Mutations in a minibinder against Adhaeribacter phosphoribosylpyrophosphate synthetase

Target sequence: MNINDPIAQVVQDLRNRGYIHTFIMQNHGIYCPELSQEVPAEQLTLVEAHHVDGPVADAANTHEVFAVTTSDQVKGIMLDTYSEYDAAEFAELFGRINKAQTAQA

Starting binder sequence: SEEEREKKAEELIREIKREIEERFERGEDISLEEAEAMIKRVKGFLSEEGYSNLFMLMIIYWKIMRAAFLRRLRRAQ

Modelled complex:
């Protein structure tokens, strides 16, 4: 892995701030391989969004790297790759993730 | 030595990235379980902290490459 890769730099910064888990969209859900657990999207809260270019020389290789927390205070990173293959699936899943702006606080 | 272990880890990382690329180029998907198994090959050559960091970066790499692969399949249809 090239440490000068923009994604790698954002990832390292987030890991230094405690975001050491990975959250992956899989089978219409979110999975954390480090914990071997599926996490409901409703239990995630979006904390930060970082827009970065990816490591692949593909015109659609622009990503958002999300810093997220769970209701159990697990901190991790979720990569947005839907801009390259399935915007509808991501939009549905992303709509279920909590954002700090809700009036129901 | 630690230097030799680090060189071996770098070699394995490059090999794994190449294998991922070649499978997608052949039109073959790679499941999360398969990607995890590939990455685990490096575990014995890194500290616990180093492996944790590598694992996250390699899983992210696999996810990006798979997304690009799936997009190409859809455009071919």
């Amino acid at each position: 892995m090239n440490i000068n890769d923009p994604i790698a730099q954002v990832v390292q910064d987030l890991r230094n701030r405690g975001y050491i888990h990975t959250f992956i969209m899989q089978n219409h859900g979110i999975y954390c391989p480090e914990l071997s657990q599926e996490v409901p999207a409703e239990q995630l809260t979006l904390v930060e969004a970082h827009h970065v270019d990816g490591p692949v020389a593909d015109a659609a290789n622009t990503h958002e790297v999300f810093a997220v927390t769970t209701s159990d205070q697990v901190k991790g990173i979720m990569l947005d790759t839907y801009s390259e293959y399935d915007a509808a699936e991501f939009a549905e899943l992303f709509g279920r993730i909590n954002k700090a702006q809700t009036a129901q606080a | 030595s630690e230097e030799e272990r680090e060189k071996k880890a770098e070699e394995l990382i490059r090999e794994i990235k190449r294998e991922i690329e070649e499978r997608f180029e052949r039109g073959e998907d790679i499941s999360l379980e398969e990607a995890e198994a590939m990455i685990k090959r490096v575990k014995g050559f890194l500290s616990e902290e180093g492996y944790s960091n590598l694992f996250m970066l390699m899983i992210i790499y696999w996810k990006i490459m798979r997304a690009a692969f799936l997009r190409r399949l859809r455009r071919a249809q």

All structures and effects described here were computed, and none has been confirmed by experiment.

Per the model, Asn53→Ile + Arg72→Leu + Arg75→Lys probably impaired recognition of the target relative to the starting design, which remained the running best. In binder helix 3, Asn53 had hydrogen-bonded to target Arg15, whereas isoleucine could only rest against it. Binder positions 72 and 75 had made little or no contact. The lost hydrogen bond was a plausible cause, although contacts with target Leu79 and Thr81 also disappeared.

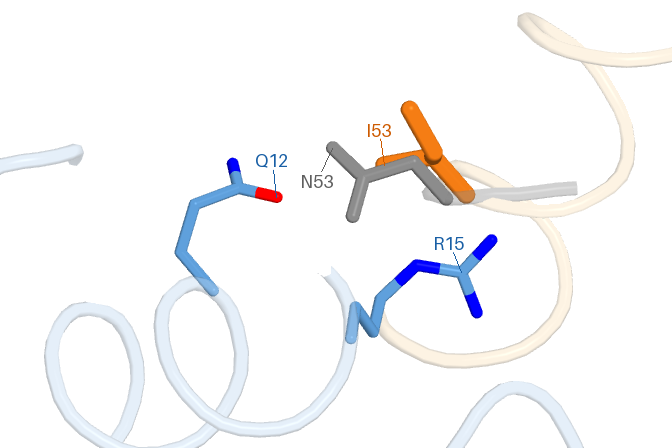
Asn53→Ile near target Gln12 and Arg15, with the old side chain in gray, the new one in orange and target residues in blue. In every panel, a dashed line is a polar contact in that particular model; only those that persist from model to model count as bonds in the text.

The predicted interaction of the Asn53→Gln + Phe55→Arg + Tyr61→Val mutant lost much of its strength against the running best. Binder Phe55 had lain against target Pro33 and Glu34, and Tyr61 against target Met1. Both rings were removed and the partner of target Arg15 was lengthened. No reliable complex emerged, so the effects could not be separated.

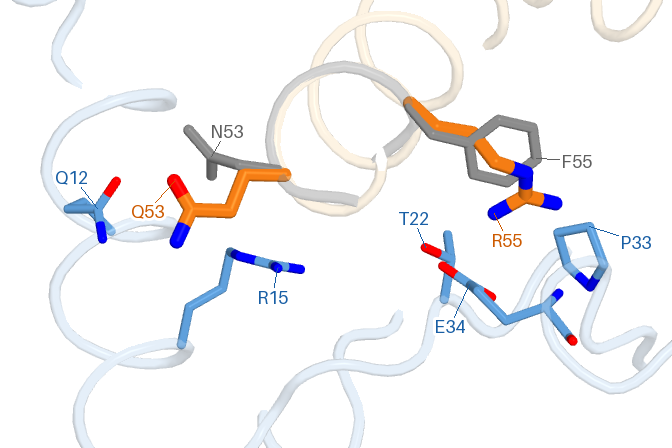
Asn53→Gln + Phe55→Arg, overlaid on the earlier pose, with target Arg15, Pro33 and Glu34.

Modelled binding by the Met56→Ile + Ile64→Leu mutant trailed far behind that of the running best. Binder Met56 had reached target Val11, Arg15, Ile20, His21 and Ile77. The shorter, branched isoleucine kept Val11 and Arg15 but exchanged the rest for Thr22. Binder Leu64 retained target His63 while losing Pro55 and Leu79. Both sites thus appeared sensitive to shape, since hydrophobic character was preserved.

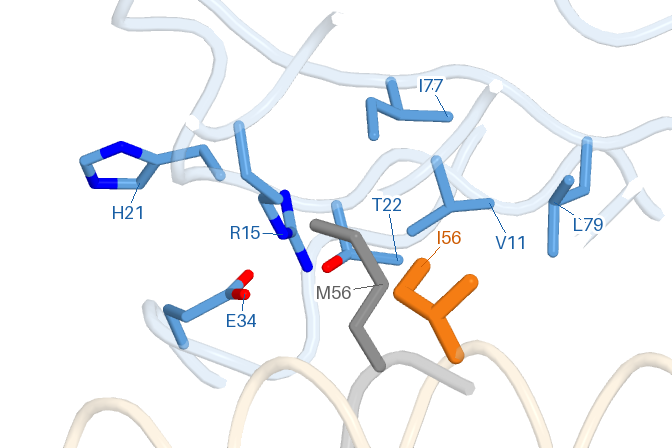
Met56→Ile among target Val11, Arg15, His21, Thr22 and Ile77.

The combination Lys63→Arg + Met65→Ala + Ala67→Gly was judged roughly neutral for predicted binding and was not adopted. Binder Arg63 kept the hydrogen bond to the backbone of target Met25, left Ile24, and gained contact with Thr81 and a hydrogen bond to Tyr85. Binder Gly67 gave up the alanine's contact with target Thr81, while Met65 had been peripheral. Gains and losses may have cancelled.

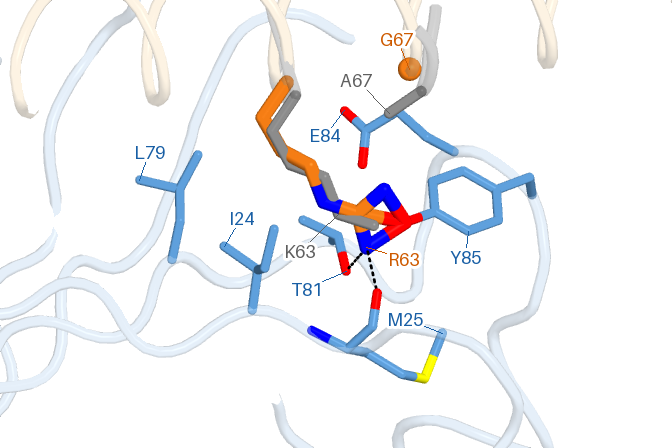
Lys63→Arg + Ala67→Gly near target Ile24, Met25, Thr81 and Tyr85.

Upon Ala68→Leu, the complex was predicted to form far less readily, and the binder could not be placed with confidence. Binder Ala68 had only grazed target Asp58. A bulky nonpolar group may have crowded this acidic loop residue, suggesting that a lightly engaged position need not have room to spare.

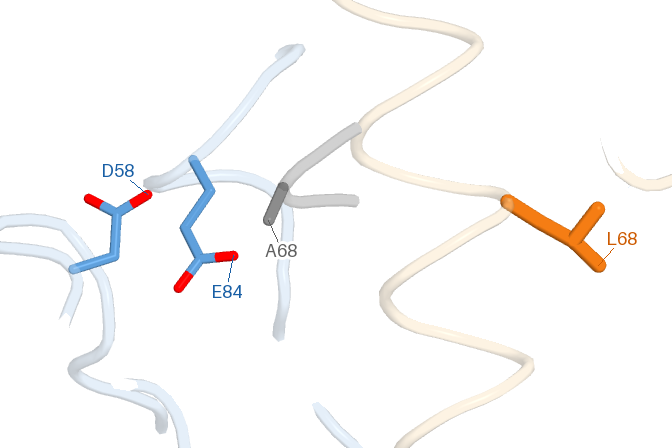
Ala68→Leu, overlaid on the earlier pose, with target Asp58 and Glu84.

According to the model, Leu57→Ile + Ala68→Val + Arg71→Ile probably impaired recognition severely. Binder Leu57 had contacted target Met1 and Val11, and Arg71 target Ala60. All three replacements were β-branched, which tends to disfavor helices, and position 68 was again enlarged. With no dependable arrangement to inspect, none could be singled out.

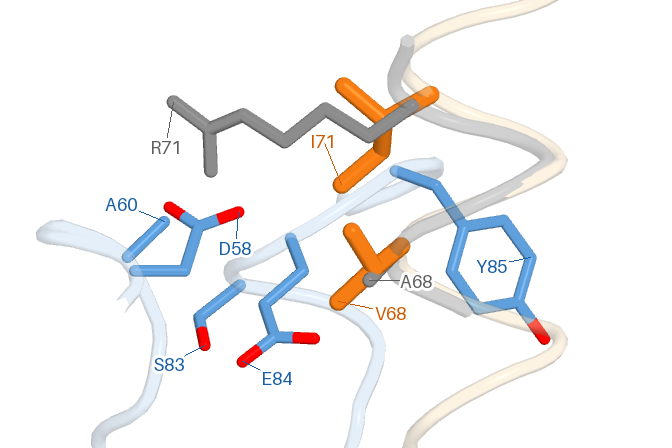
Ala68→Val + Arg71→Ile, overlaid on the earlier pose, with target Asp58, Ala60 and Glu84.

The computed interaction of the Ile59→Gly mutant was much weaker than that of the running best, and its docking was uncertain. Binder Ile59 had covered Ile24 on a target strand. Glycine presumably left this hydrophobic surface bare and may also have loosened the middle of helix 3.

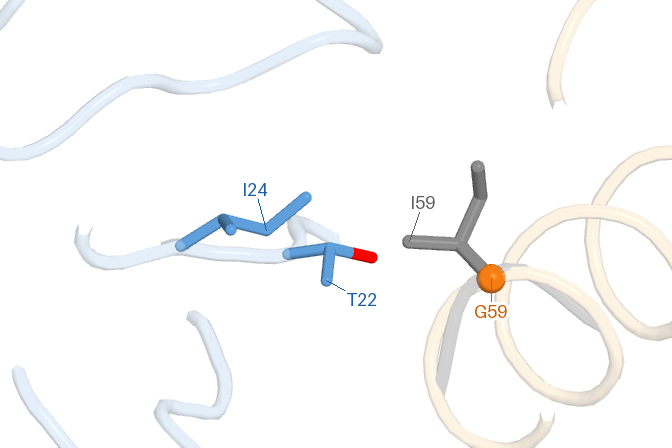
Ile59→Gly, overlaid on the earlier pose, with target Thr22 and Ile24.

Predicted binding by the Met56→Trp + Arg71→Asn + Arg74→Tyr mutant fell far short of the running best, with no credible binding mode. A rigid indole may not have fitted where the binder's flexible Met56 had lain between target Val11, Ile20 and Ile77. However, the arginines beside target Ala60 and Tyr85 were replaced too, leaving the cause open.

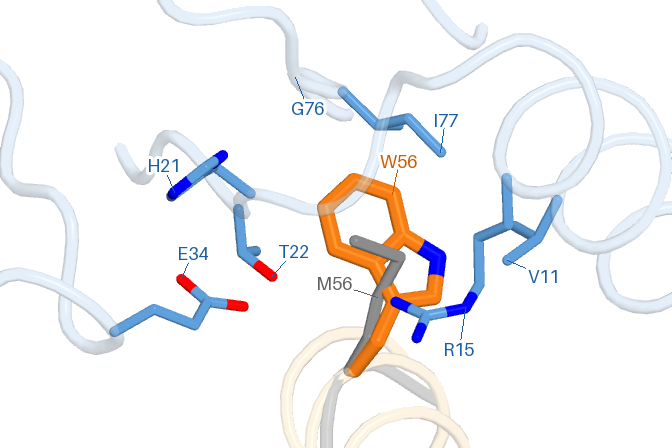
Met56→Trp, overlaid on the earlier pose, with target Val11, Arg15, His21 and Ile77.

For Glu36→Gln + Ile59→Leu + Tyr61→Ile, the computed verdict was strongly destabilizing for binding, and no trustworthy complex was obtained. Glu36, in binder helix 2, had merely brushed target Pro33. The other two mutations reshaped the side chains facing target Ile24 and Met1, and either could have disturbed the fit.

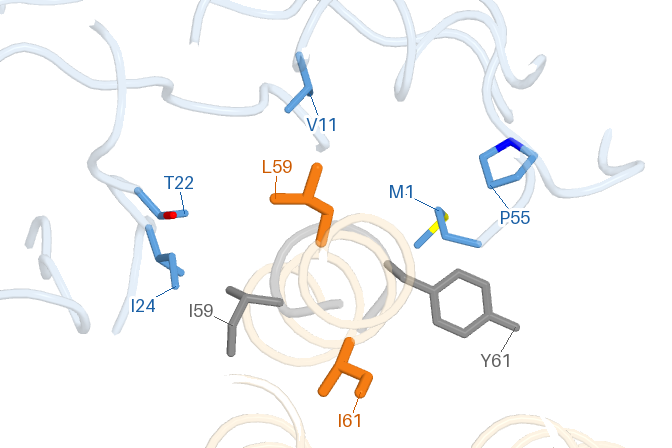
Ile59→Leu + Tyr61→Ile, overlaid on the earlier pose, with target Met1, Thr22 and Ile24.

With Phe55→Leu, the modelled complex formed less readily. The binder's phenyl ring had spanned Pro33 and Glu34 in a target loop, whereas leucine scarcely reached Pro33. Aromatic faces stack well on proline, which could explain the preference. A new salt bridge between binder Arg71 and target Glu84 did not make up the difference.

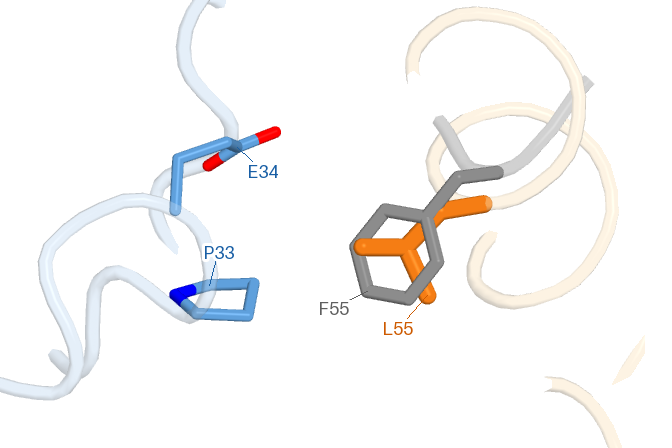
Phe55→Leu beside target Pro33 and Glu34.

Per the model, Tyr61→Ile alone probably caused a large loss of recognition, leaving the binder without a well-defined position. A short, branched side chain may have been unable to replace the ring against target Met1. This mutation could by itself have accounted for the earlier triple mutant that contained it.

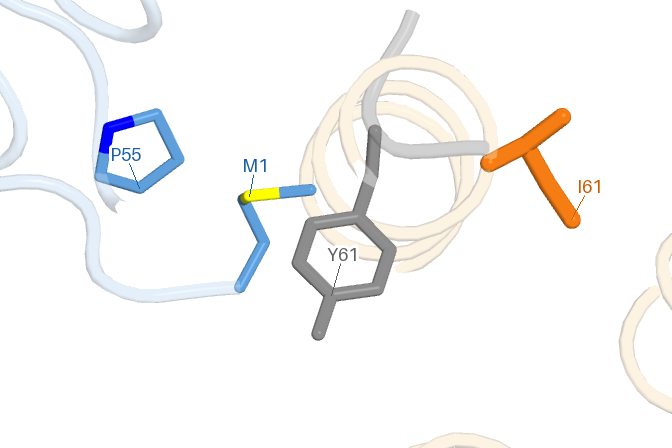
Tyr61→Ile, overlaid on the earlier pose, with target Met1 and Pro55.

The predicted interaction of the Tyr61→Phe + Ala67→Gly + Leu70→Lys mutant gained strength, and it became the running best. Binder Phe61 preserved the contact with target Met1, suggesting that the ring mattered more than the hydroxyl. Leu70 had lacked a steady partner, but Lys70 lay against target Glu84, a suitable neighbor for a positive charge. Gly67 left target Thr81 and skimmed Ser83 and Glu84, while binder Lys63 gained contacts with target Leu79 and Glu84. No mutation could be credited individually.

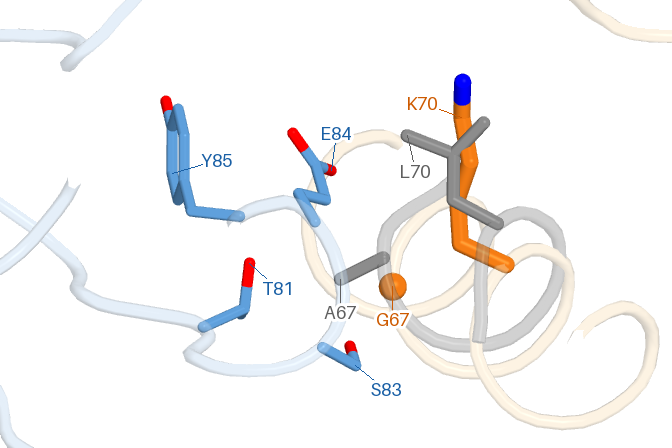
Ala67→Gly + Leu70→Lys near target Thr81, Ser83 and Glu84.

Modelled binding by the Ser52→Ala + Lys63→Ile mutant surpassed that of the running best, and both mutations were carried forward. Binder Ala52 lost the serine's hydrogen bond to target Arg15. Ile63 gave up a salt bridge with target Glu84 and settled against Ile24. Elsewhere, binder Ile59 shifted from target Ile24 to Thr22, and Ile64 reached target Ile7. Better hydrophobic packing may have outweighed the polar losses, although neither mutation was tested alone.

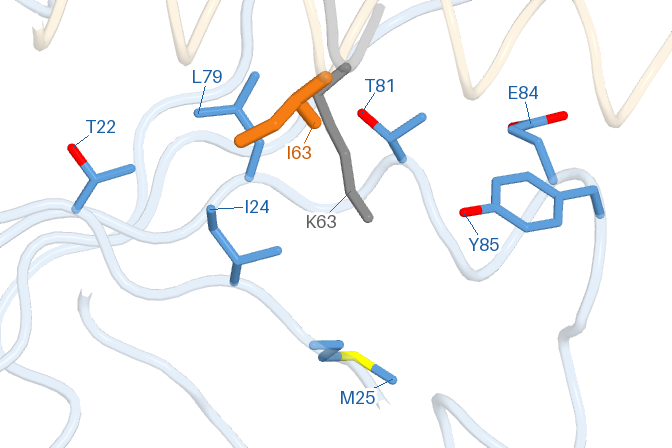
Lys63→Ile near target Ile24, Leu79, Thr81 and Glu84.

Arg71→Ile was computed to be destabilizing for binding and was not retained. Binder Arg71 had by then come to lie against target Glu84, whereas isoleucine contacted Ala60 and Ser83. These new contacts apparently could not replace a long, positive side chain beside the acidic residue.

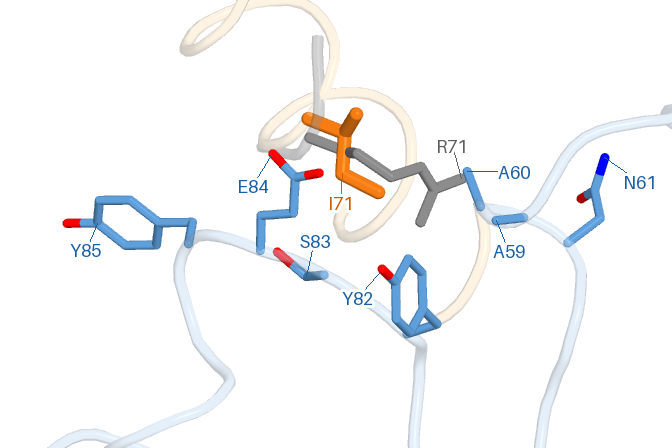
Arg71→Ile near target Ala60, Ser83 and Glu84.

Upon Arg74→Leu, the complex was predicted to form more readily, and this mutant became the running best. Binder Arg74 had both rested on target Tyr85 and hydrogen-bonded to its backbone. Leucine kept only the packing, and binder Arg75 gained a salt bridge with target Asp58. A nonpolar partner for the tyrosine ring, the new ion pair, or both could have explained the gain.

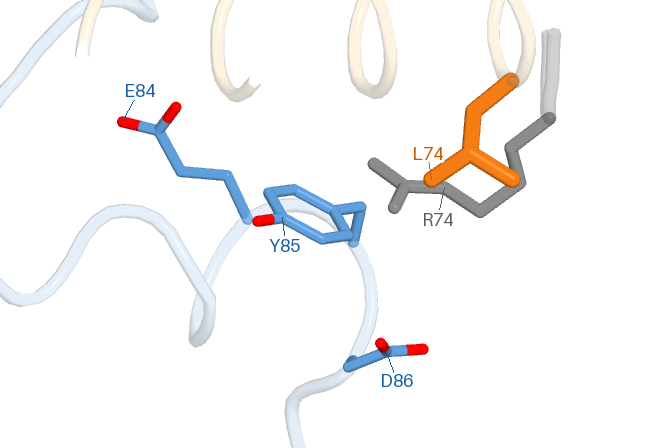
Arg74→Leu beside target Glu84, Tyr85 and Asp86.

According to the model, Leu32→Ala + Asn53→His probably impaired recognition severely, and no convincing complex was found. Leu32, in binder helix 2, had covered target Ile24 and Tyr31, which alanine was likely too short to reach. Histidine may also have disrupted the hydrogen bond to target Arg15, so the cause remained ambiguous.

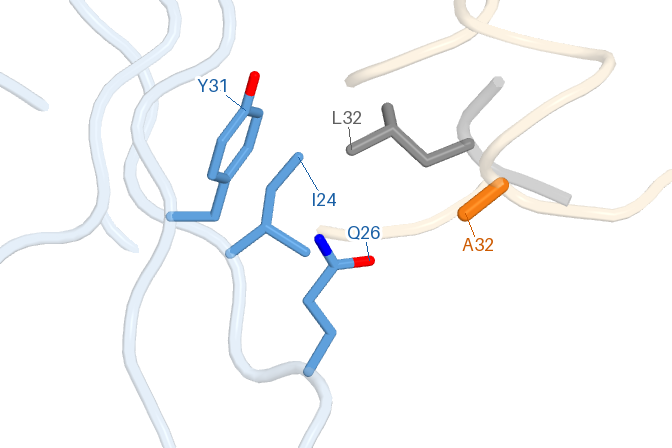
Leu32→Ala, overlaid on the earlier pose, with target Ile24, Gln26 and Tyr31.

The best design overall carried Ser52→Ala + Tyr61→Phe + Lys63→Ile + Ala67→Gly + Leu70→Lys + Arg74→Leu. Its predicted binding was far better than that of the starting design, and its interface was modelled with confidence.

Final binder sequence: SEEEREKKAEELIREIKREIEERFERGEDISLEEAEAMIKRVKGFLSEEGYANLFMLMIIFWIIMRGAFKRRLLRAQ

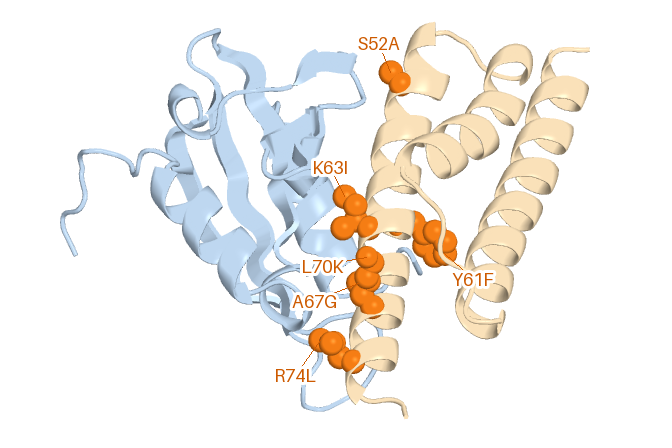
The whole final complex, with the target in pale blue, the binder in pale orange and side chains that differ from the start as orange spheres.

Overall, the predictions favored a closely fitted hydrophobic face on binder helix 3. Met56 lay against target Arg15, Ile20 and Ile77, Leu57 and Ile60 against target Val11, and Ile59 against target Thr22. Binder Ile63 and Ile64 shared target Leu79, with Leu32 from helix 2 covering target Ile24 and Tyr31. Aromatic rings were preferred at binder position 55, facing target Pro33, and position 61, facing target Met1. At the margins, the predictions favored Leu74 against target Tyr85 and positive side chains near the target's acids, with Arg71 at Glu84 and Arg75 at Asp58. Asn53 supplied a hydrogen bond to target Arg15, and every mutant replacing it fared worse, though always alongside other changes.

The clearest changes to avoid were aliphatic replacements of the two rings, glycine at binder position 59, bulk at 68 and isoleucine at 71. Mutants that reshaped Met56 or Ile64, or shortened Leu32, were also disfavored, but those mutations were examined only in combination.